# Redesigning a minibinder against a Microscilla SiaC family protein

The target is a SiaC family regulatory phosphoprotein domain-containing protein from Microscilla.

Target sequence: MHLFIPQGDFSPAIYWDYTIIRLDIRGESTMENPQDFYAHLIDLLQPSLAANPCKKLELNLDLSYLNTGSQKSLYELFEFFIDQGLDAYINWWVDDAEDDYELQAIGDYTCDFPAFRVRVLQRA

Starting binder sequence: FKADDDIWGVVAGGILFVYVRDDDGNVIVVPVLVASEEQAEEYFRMAVEFFRDRKEADRQLRQ

All structures here are generated by a model, and every effect on binding is calculated from them rather than measured.

## Trial 1: V32H

Replacing Val32, on the binder's fourth strand, with histidine is predicted to weaken binding. The valine rests against the target's Phe4 and Pro6, whereas the histidine variant cannot be placed on the target with confidence. That leaves no new contacts to read, but a larger, polar ring is probably a poor match for this nonpolar patch. The starting design remains the running best.

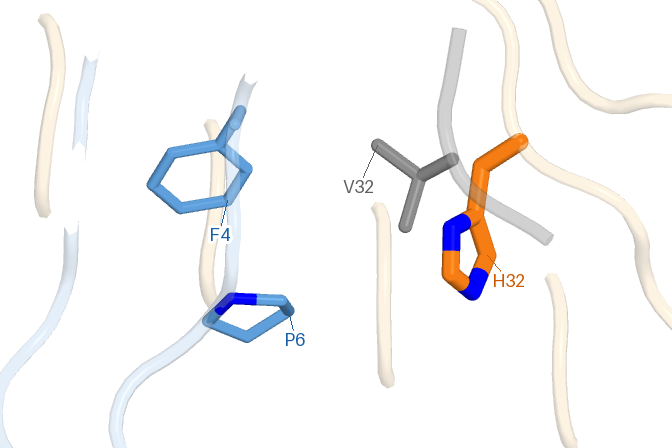
V32H beside the target's Phe4 and Pro6, with the old side chain in gray, the new one in orange and target residues in blue. The close-ups each come from a single predicted structure, whose polar contacts are dashed; only those that persist from model to model count as bonds in the text.

## Trial 2: F50Y

Phe50, in the binder's first helix, becomes tyrosine, and the modelled interaction gets weaker. Phenylalanine lies across the target's Phe4, Ala13, Tyr15, Asp24 and Arg26. Tyrosine keeps most of this footprint and adds a hydrogen bond to Asp24, but loses Ala13. The new bond may not repay the cost of stripping water from the hydroxyl and reseating the ring. Phe50 stays.

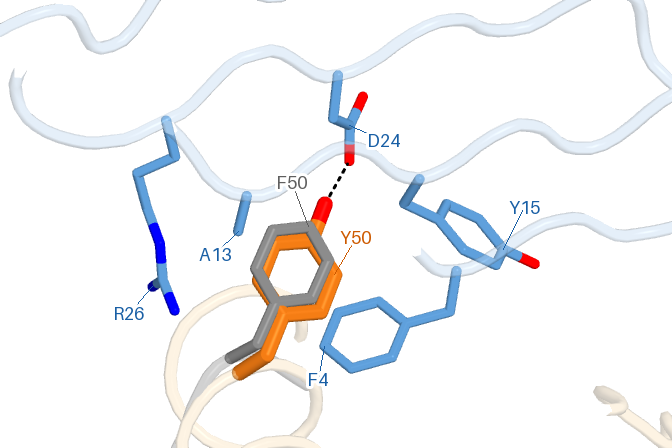
F50Y among the target's Phe4, Ala13, Tyr15, Asp24 and Arg26.

## Trial 3: A47T

Threonine in place of Ala47, on the same helix, is strongly disfavored by the calculation. The alanine methyl sits against the target's Phe4, and with threonine no reliable bound arrangement emerges. The likely reading is that a branched, partly polar side chain does not fit there, and threonine is also less comfortable in a helix. The replacement is dropped.

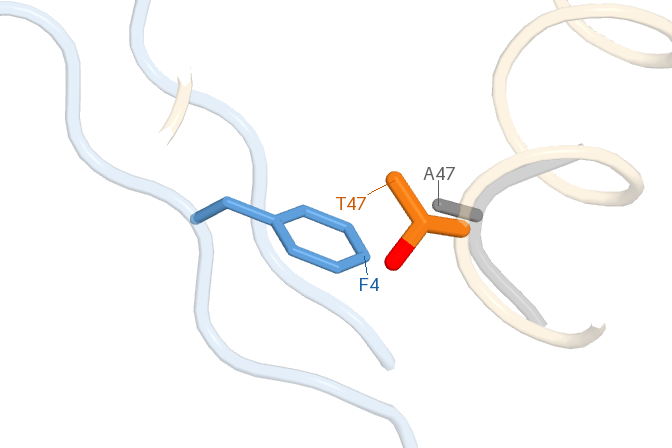
A47T next to the target's Phe4.

## Trial 4: P31N

When Pro31 on the binder's fourth strand becomes asparagine, predicted affinity increases. Proline only grazes the target's His2. Asn31 makes main-chain hydrogen bonds with the backbone of the target's His2 and Phe4, and its side chain also bonds to the His2 backbone. In the binder's helix, Met46 now reaches the target's Pro6, and Phe51 reaches its Phe4.

Proline has no amide hydrogen to donate, so it interrupts the pairing along a strand edge. Removing it plausibly lets the binder's strand pair with the target's. P31N is carried forward in the running best.

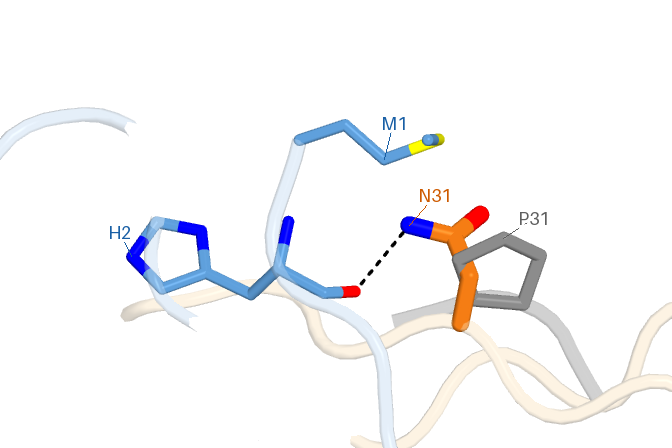
P31N with the target's Met1 and His2.

## Trial 5: D53S

Serine at the binder's helical position 53 leaves predicted affinity about where it was. Asp53 leans on the target's Arg26 and forms a salt bridge with it, while serine offers a hydrogen bond instead. A hydrogen bond from the binder's Gln60 to the backbone of the target's Gln122 also disappears. The negative charge seems dispensable, but with nothing gained, Asp53 is retained.

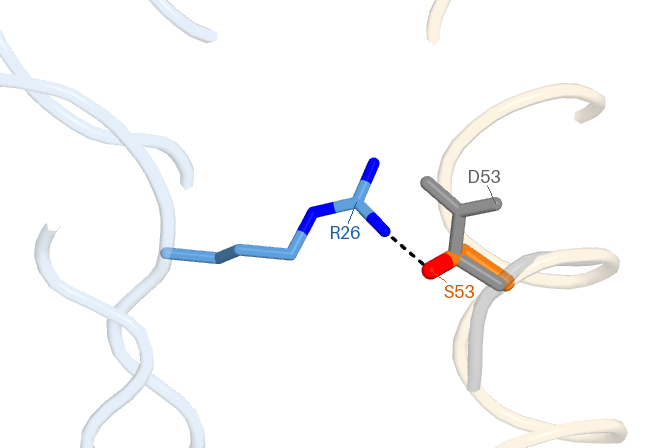
D53S beside the target's Arg26.

## Trial 6: V29P

Changing Val29 to proline in the binder's fourth strand is predicted to strengthen binding. Both residues merely brush the target's His2, and the side chain of the binder's Asn31 loses its bond to the His2 backbone, so the contacts do not explain the gain. Proline might hold the strand in a shape suited to pairing, though that is conjecture. V29P joins the running best.

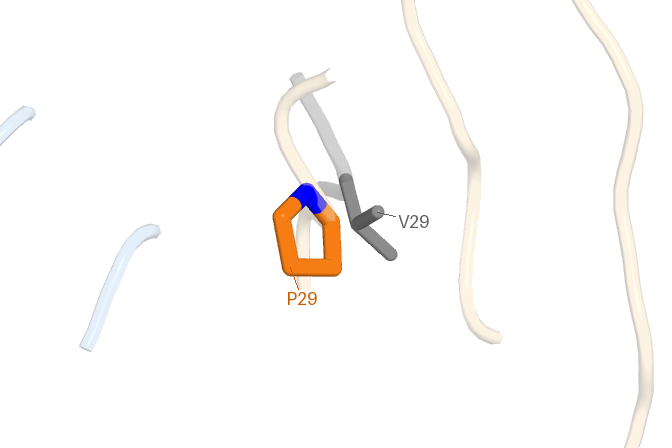
V29P, with no target residue near enough to be drawn.

## Trial 7: A47W

With tryptophan replacing the binder's Ala47, the modelled interaction gets much weaker. The indole keeps alanine's contact with the target's Phe4 and extends to Tyr15, but the binder's Phe51 loses its own contact with that tyrosine. The large ring appears to displace a well-seated neighbor in a space that is already full. The running best keeps alanine.

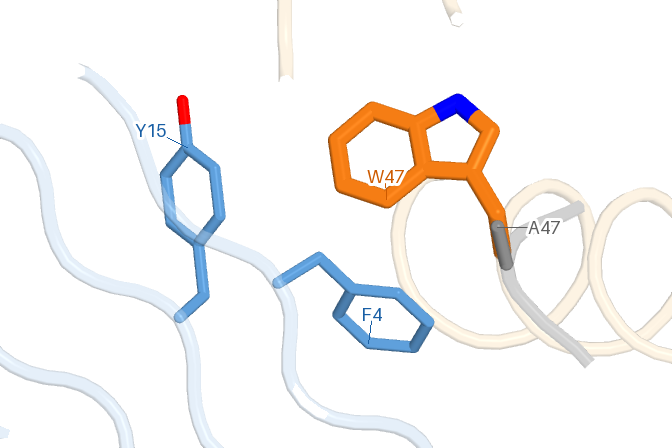
A47W with the target's Phe4 and Tyr15.

## Trial 8: I28W

Ile28 on the binder's fourth strand becomes tryptophan, and predicted affinity decreases sharply. Either side chain touches the target's His2, so the contacts give no clear reason for the drop. The indole may be too bulky here, or the strand may benefit from a beta-branched residue. The replacement is not kept.

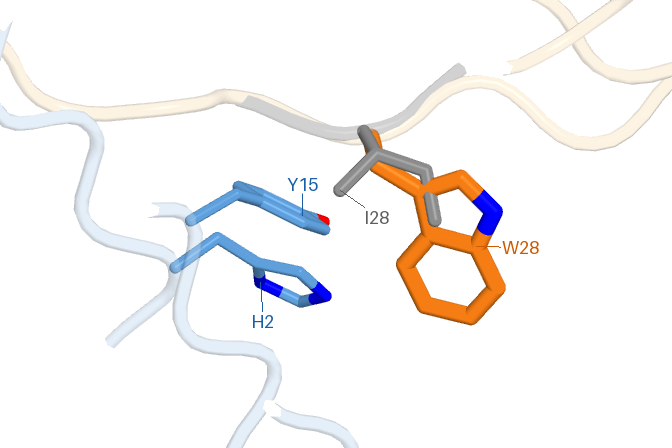
I28W near the target's His2 and Tyr15.

## Trial 9: D53E

Lengthening the binder's Asp53 to glutamate has an essentially neutral predicted effect. The salt bridge to the target's Arg26 survives, although the close packing against it does not. Taken with the serine result, this suggests a tolerant position where several polar side chains can serve the arginine about equally. The running best is unchanged.

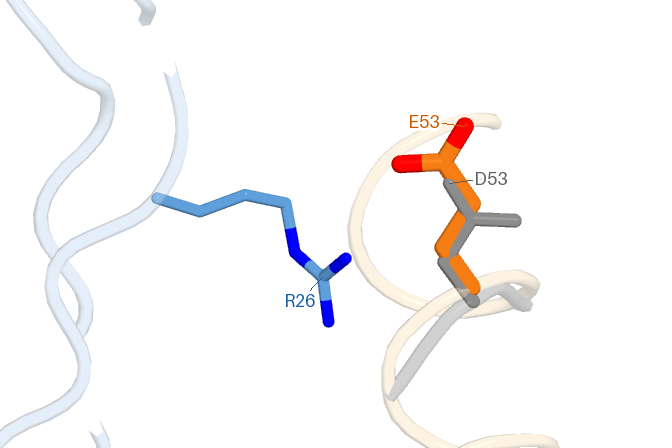
D53E alongside the target's Arg26.

## Trial 10: A47L

For leucine at the binder's position 47, the predicted effect is strongly negative. Alanine fits against the target's Phe4, but the leucine variant yields no trustworthy model of the complex. Leucine is nonpolar and forms helices readily, so polarity and helix preference cannot account for all the losses here. What threonine, tryptophan and leucine share is greater size, which points to crowding. Ala47 stays.

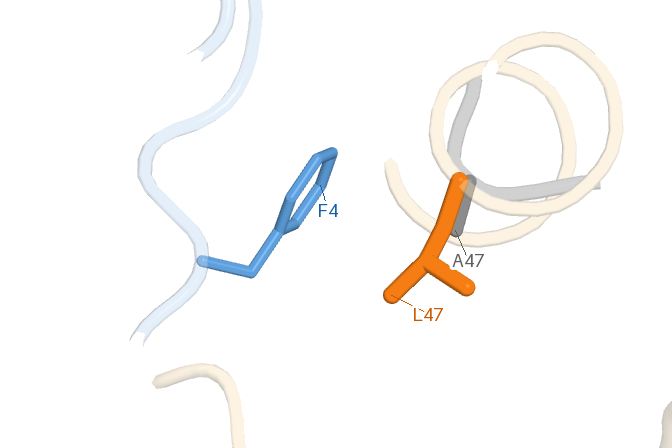
A47L beside the target's Phe4.

## Trial 11: N31E

Exchanging the binder's Asn31 for glutamate is disfavored by the calculation. Like asparagine, glutamate touches the target's Met1 and pairs through its main chain with His2 and Phe4, so the contacts leave the difference unexplained. The side chain seems to matter even with the pairing intact, perhaps because a longer, charged group is harder to accommodate. Asn31 is retained.

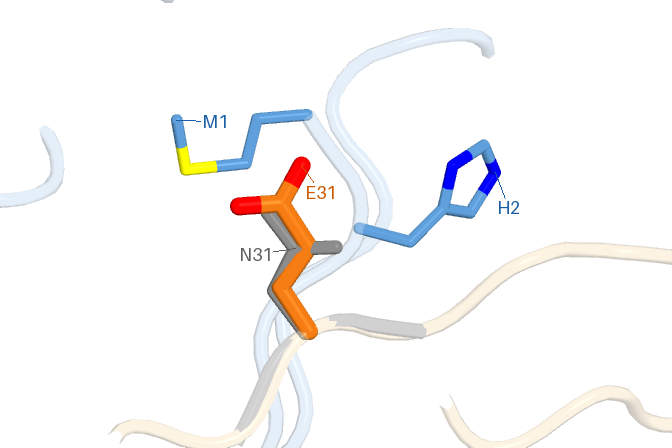
N31E near the target's Met1 and His2.

## Trial 12: I28V

Trimming the binder's Ile28 to valine makes no appreciable difference to predicted binding. Valine preserves both the contact with the target's His2 and the beta branching that suits a strand. Isoleucine's extra carbon therefore seems to add little, and either compact side chain fares much better than tryptophan. The running best keeps Ile28.

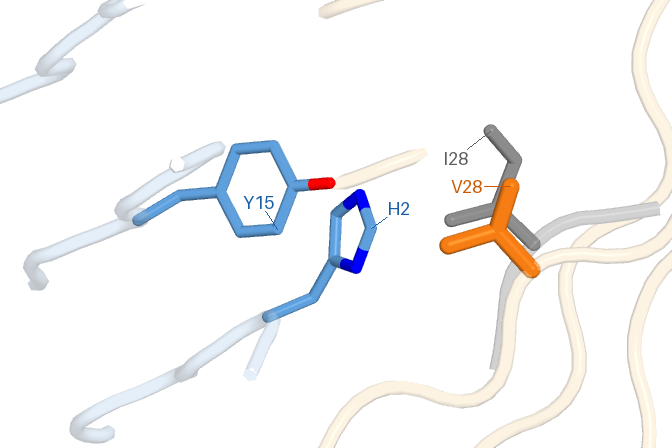
I28V with the target's His2 and Tyr15.

## Trial 13: R54L

Leucine replaces Arg54 in the binder's helix, and the modelled interaction gets stronger. Arginine lies against the target's Tyr15 and Arg22 and forms a salt bridge with Asp24, but this brings its positive charge close to that of Arg22. Leucine nestles against Tyr15, Arg22 and Asp24 with no charge of its own.

Relief from that repulsion probably outweighs the lost salt bridge, a reminder to judge an ion pair together with the charges around it. R54L becomes part of the running best.

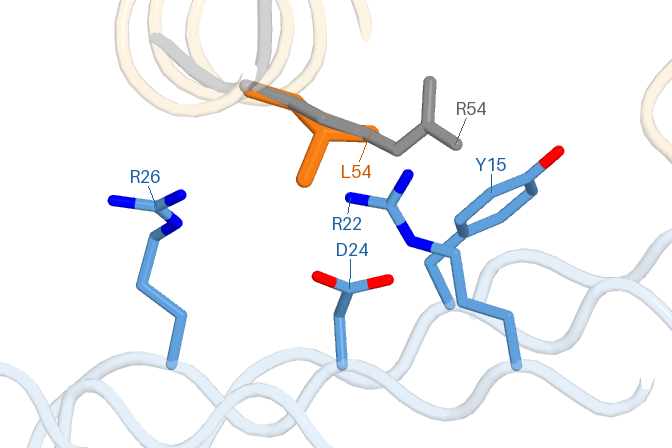
R54L among the target's Tyr15, Arg22, Asp24 and Arg26.

## Trial 14: V32E

Glutamate in place of the binder's Val32 is predicted to weaken binding greatly. Valine's contacts with the target's Phe4 and Pro6 vanish, and glutamate finds no lasting partner. Along the same strand, Val30 loses the target's Leu3 and Tyr15, and Asn31 loses the target's Met1. The binder's Tyr43 does pick up Phe4, but this falls well short of compensating. As with histidine, the patch seems to resist a polar group, and Val32 stays.

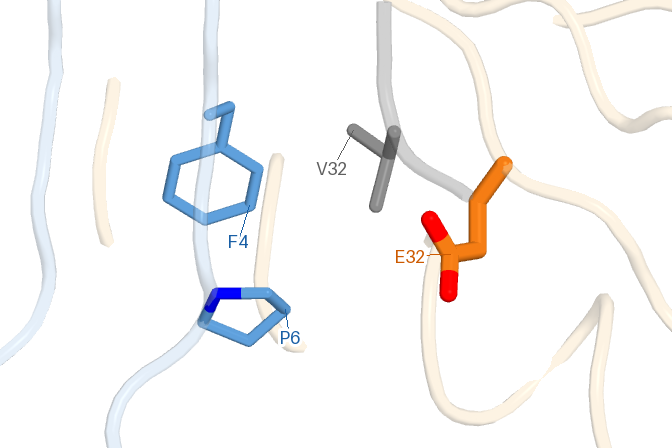
V32E beside the target's Phe4 and Pro6.

## Trial 15: D58Q

Turning Asp58 of the binder's helix into glutamine decreases predicted affinity. Aspartate forms a salt bridge with the target's Arg22, which the neutral amide hardly reaches. The binder's Leu54 also loses the target's Asp24, and its Leu61 loses the target's Asn91. This ion pair may help seat the end of the helix, and it appears to matter more than the one at position 53. Asp58 is kept.

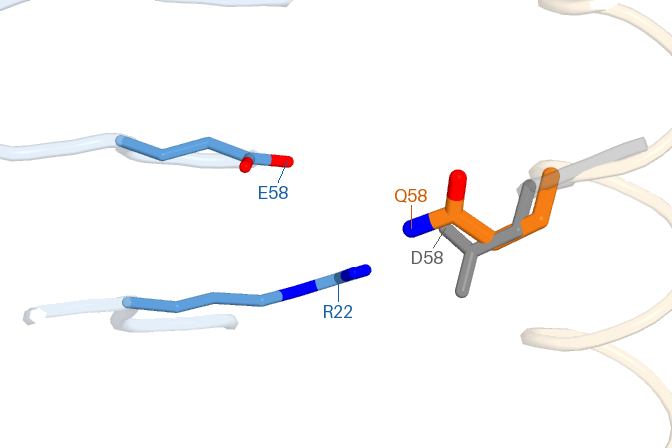
D58Q on the binder, with the target's Arg22 and Glu58.

## Trial 16: F1M

Methionine replacing Phe1, at the start of the binder's first strand, is favored by the calculation. Neither residue makes a persistent contact with the target. Elsewhere, the binder's Gln60 gains a hydrogen bond to the backbone of the target's Gln122, but losing that bond with D53S made little difference, so it is a thin explanation. The effect is presumably indirect. F1M enters the running best.

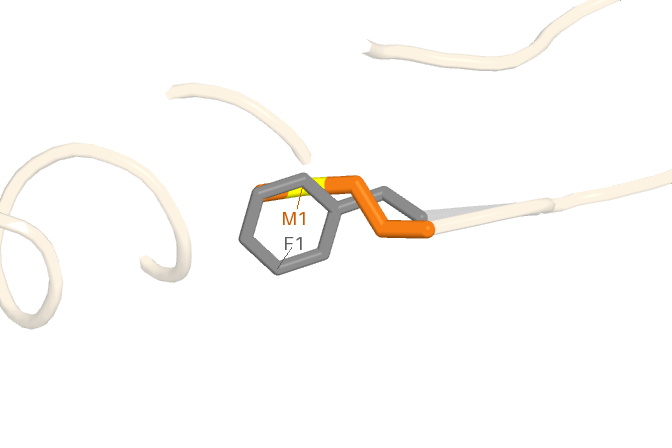
F1M, with no target residue close enough to appear.

## Trial 17: L54V

Shortening the binder's Leu54 to valine leaves the modelled interaction about as strong as before. Valine trades leucine's contacts with the target's Tyr15, Arg22 and Asp24 for contact with Arg26, and the bond from the binder's Gln60 to the target's Gln122 is lost. Such different contacts giving similar results supports the idea that removing arginine's charge is the main benefit at this position. Leu54 is retained.

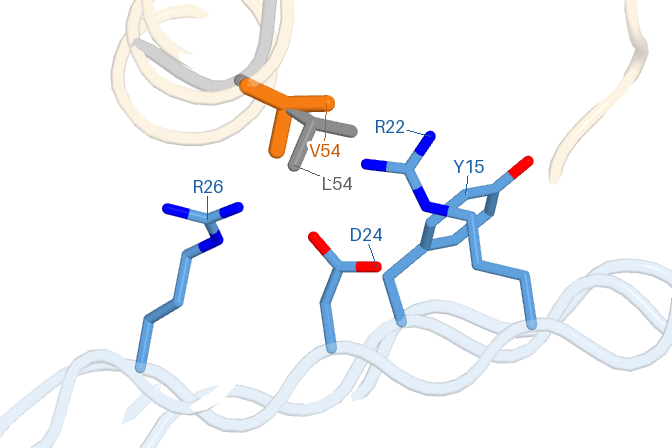
L54V with the target's Tyr15, Arg22, Asp24 and Arg26.

## The final design and what the target asks of a binder

The overall best design comes from trial 16 and carries F1M, V29P, P31N and R54L. Its interface is modelled with confidence, and its predicted binding is far stronger than that of the starting design.

Final binder sequence: MKADDDIWGVVAGGILFVYVRDDDGNVIPVNVLVASEEQAEEYFRMAVEFFRDLKEADRQLRQ

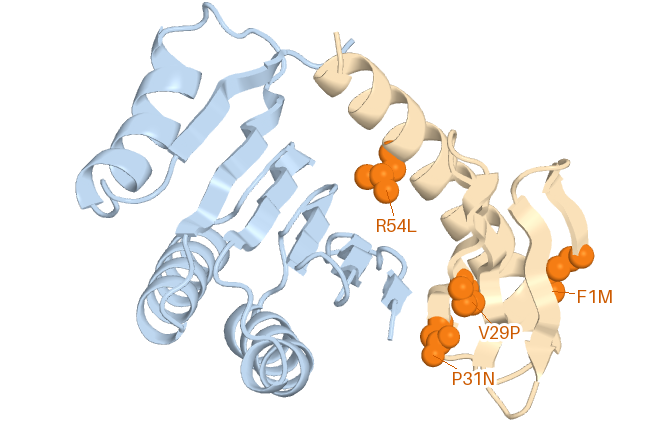
The whole final complex, with the target in pale blue, the binder in pale orange and the side chains that differ from the start as orange spheres.

The predictions favor a binder strand that pairs with the backbone of the target's His2 and Phe4. Binder position 31 supplies that pairing, and asparagine does better there than proline or glutamate. Proline is nevertheless favored over valine at position 29, so its value depends on exactly where it sits. Compact nonpolar side chains suit the rest of this stretch: isoleucine or valine at 28 against the target's His2, Val30 against its Phe4 and Tyr15, and Val32 against its Phe4 and Pro6.

On the binder's helix, the calculation prefers a small alanine at 47 and phenylalanine over tyrosine at 50. Together with Phe51, these cover the target's Phe4 and Tyr15. Near the target's Arg22, it favors an uncharged aliphatic residue at binder position 54 and a negative charge at 58, while position 53 accepts aspartate, glutamate or serine. The binder's Tyr43 and Met46 meet the target's Pro6, and its Ala57, Gln60 and Leu61 gather at the target's Trp93, although no trial varies them. Methionine at binder position 1 is favored for reasons the interface does not reveal.

The predictions argue against enlarging the binder's Ala47, putting a bulky aromatic at 28, placing a polar or charged group at 32, setting a positive charge beside the target's Arg22, or giving up the salt bridge to that arginine.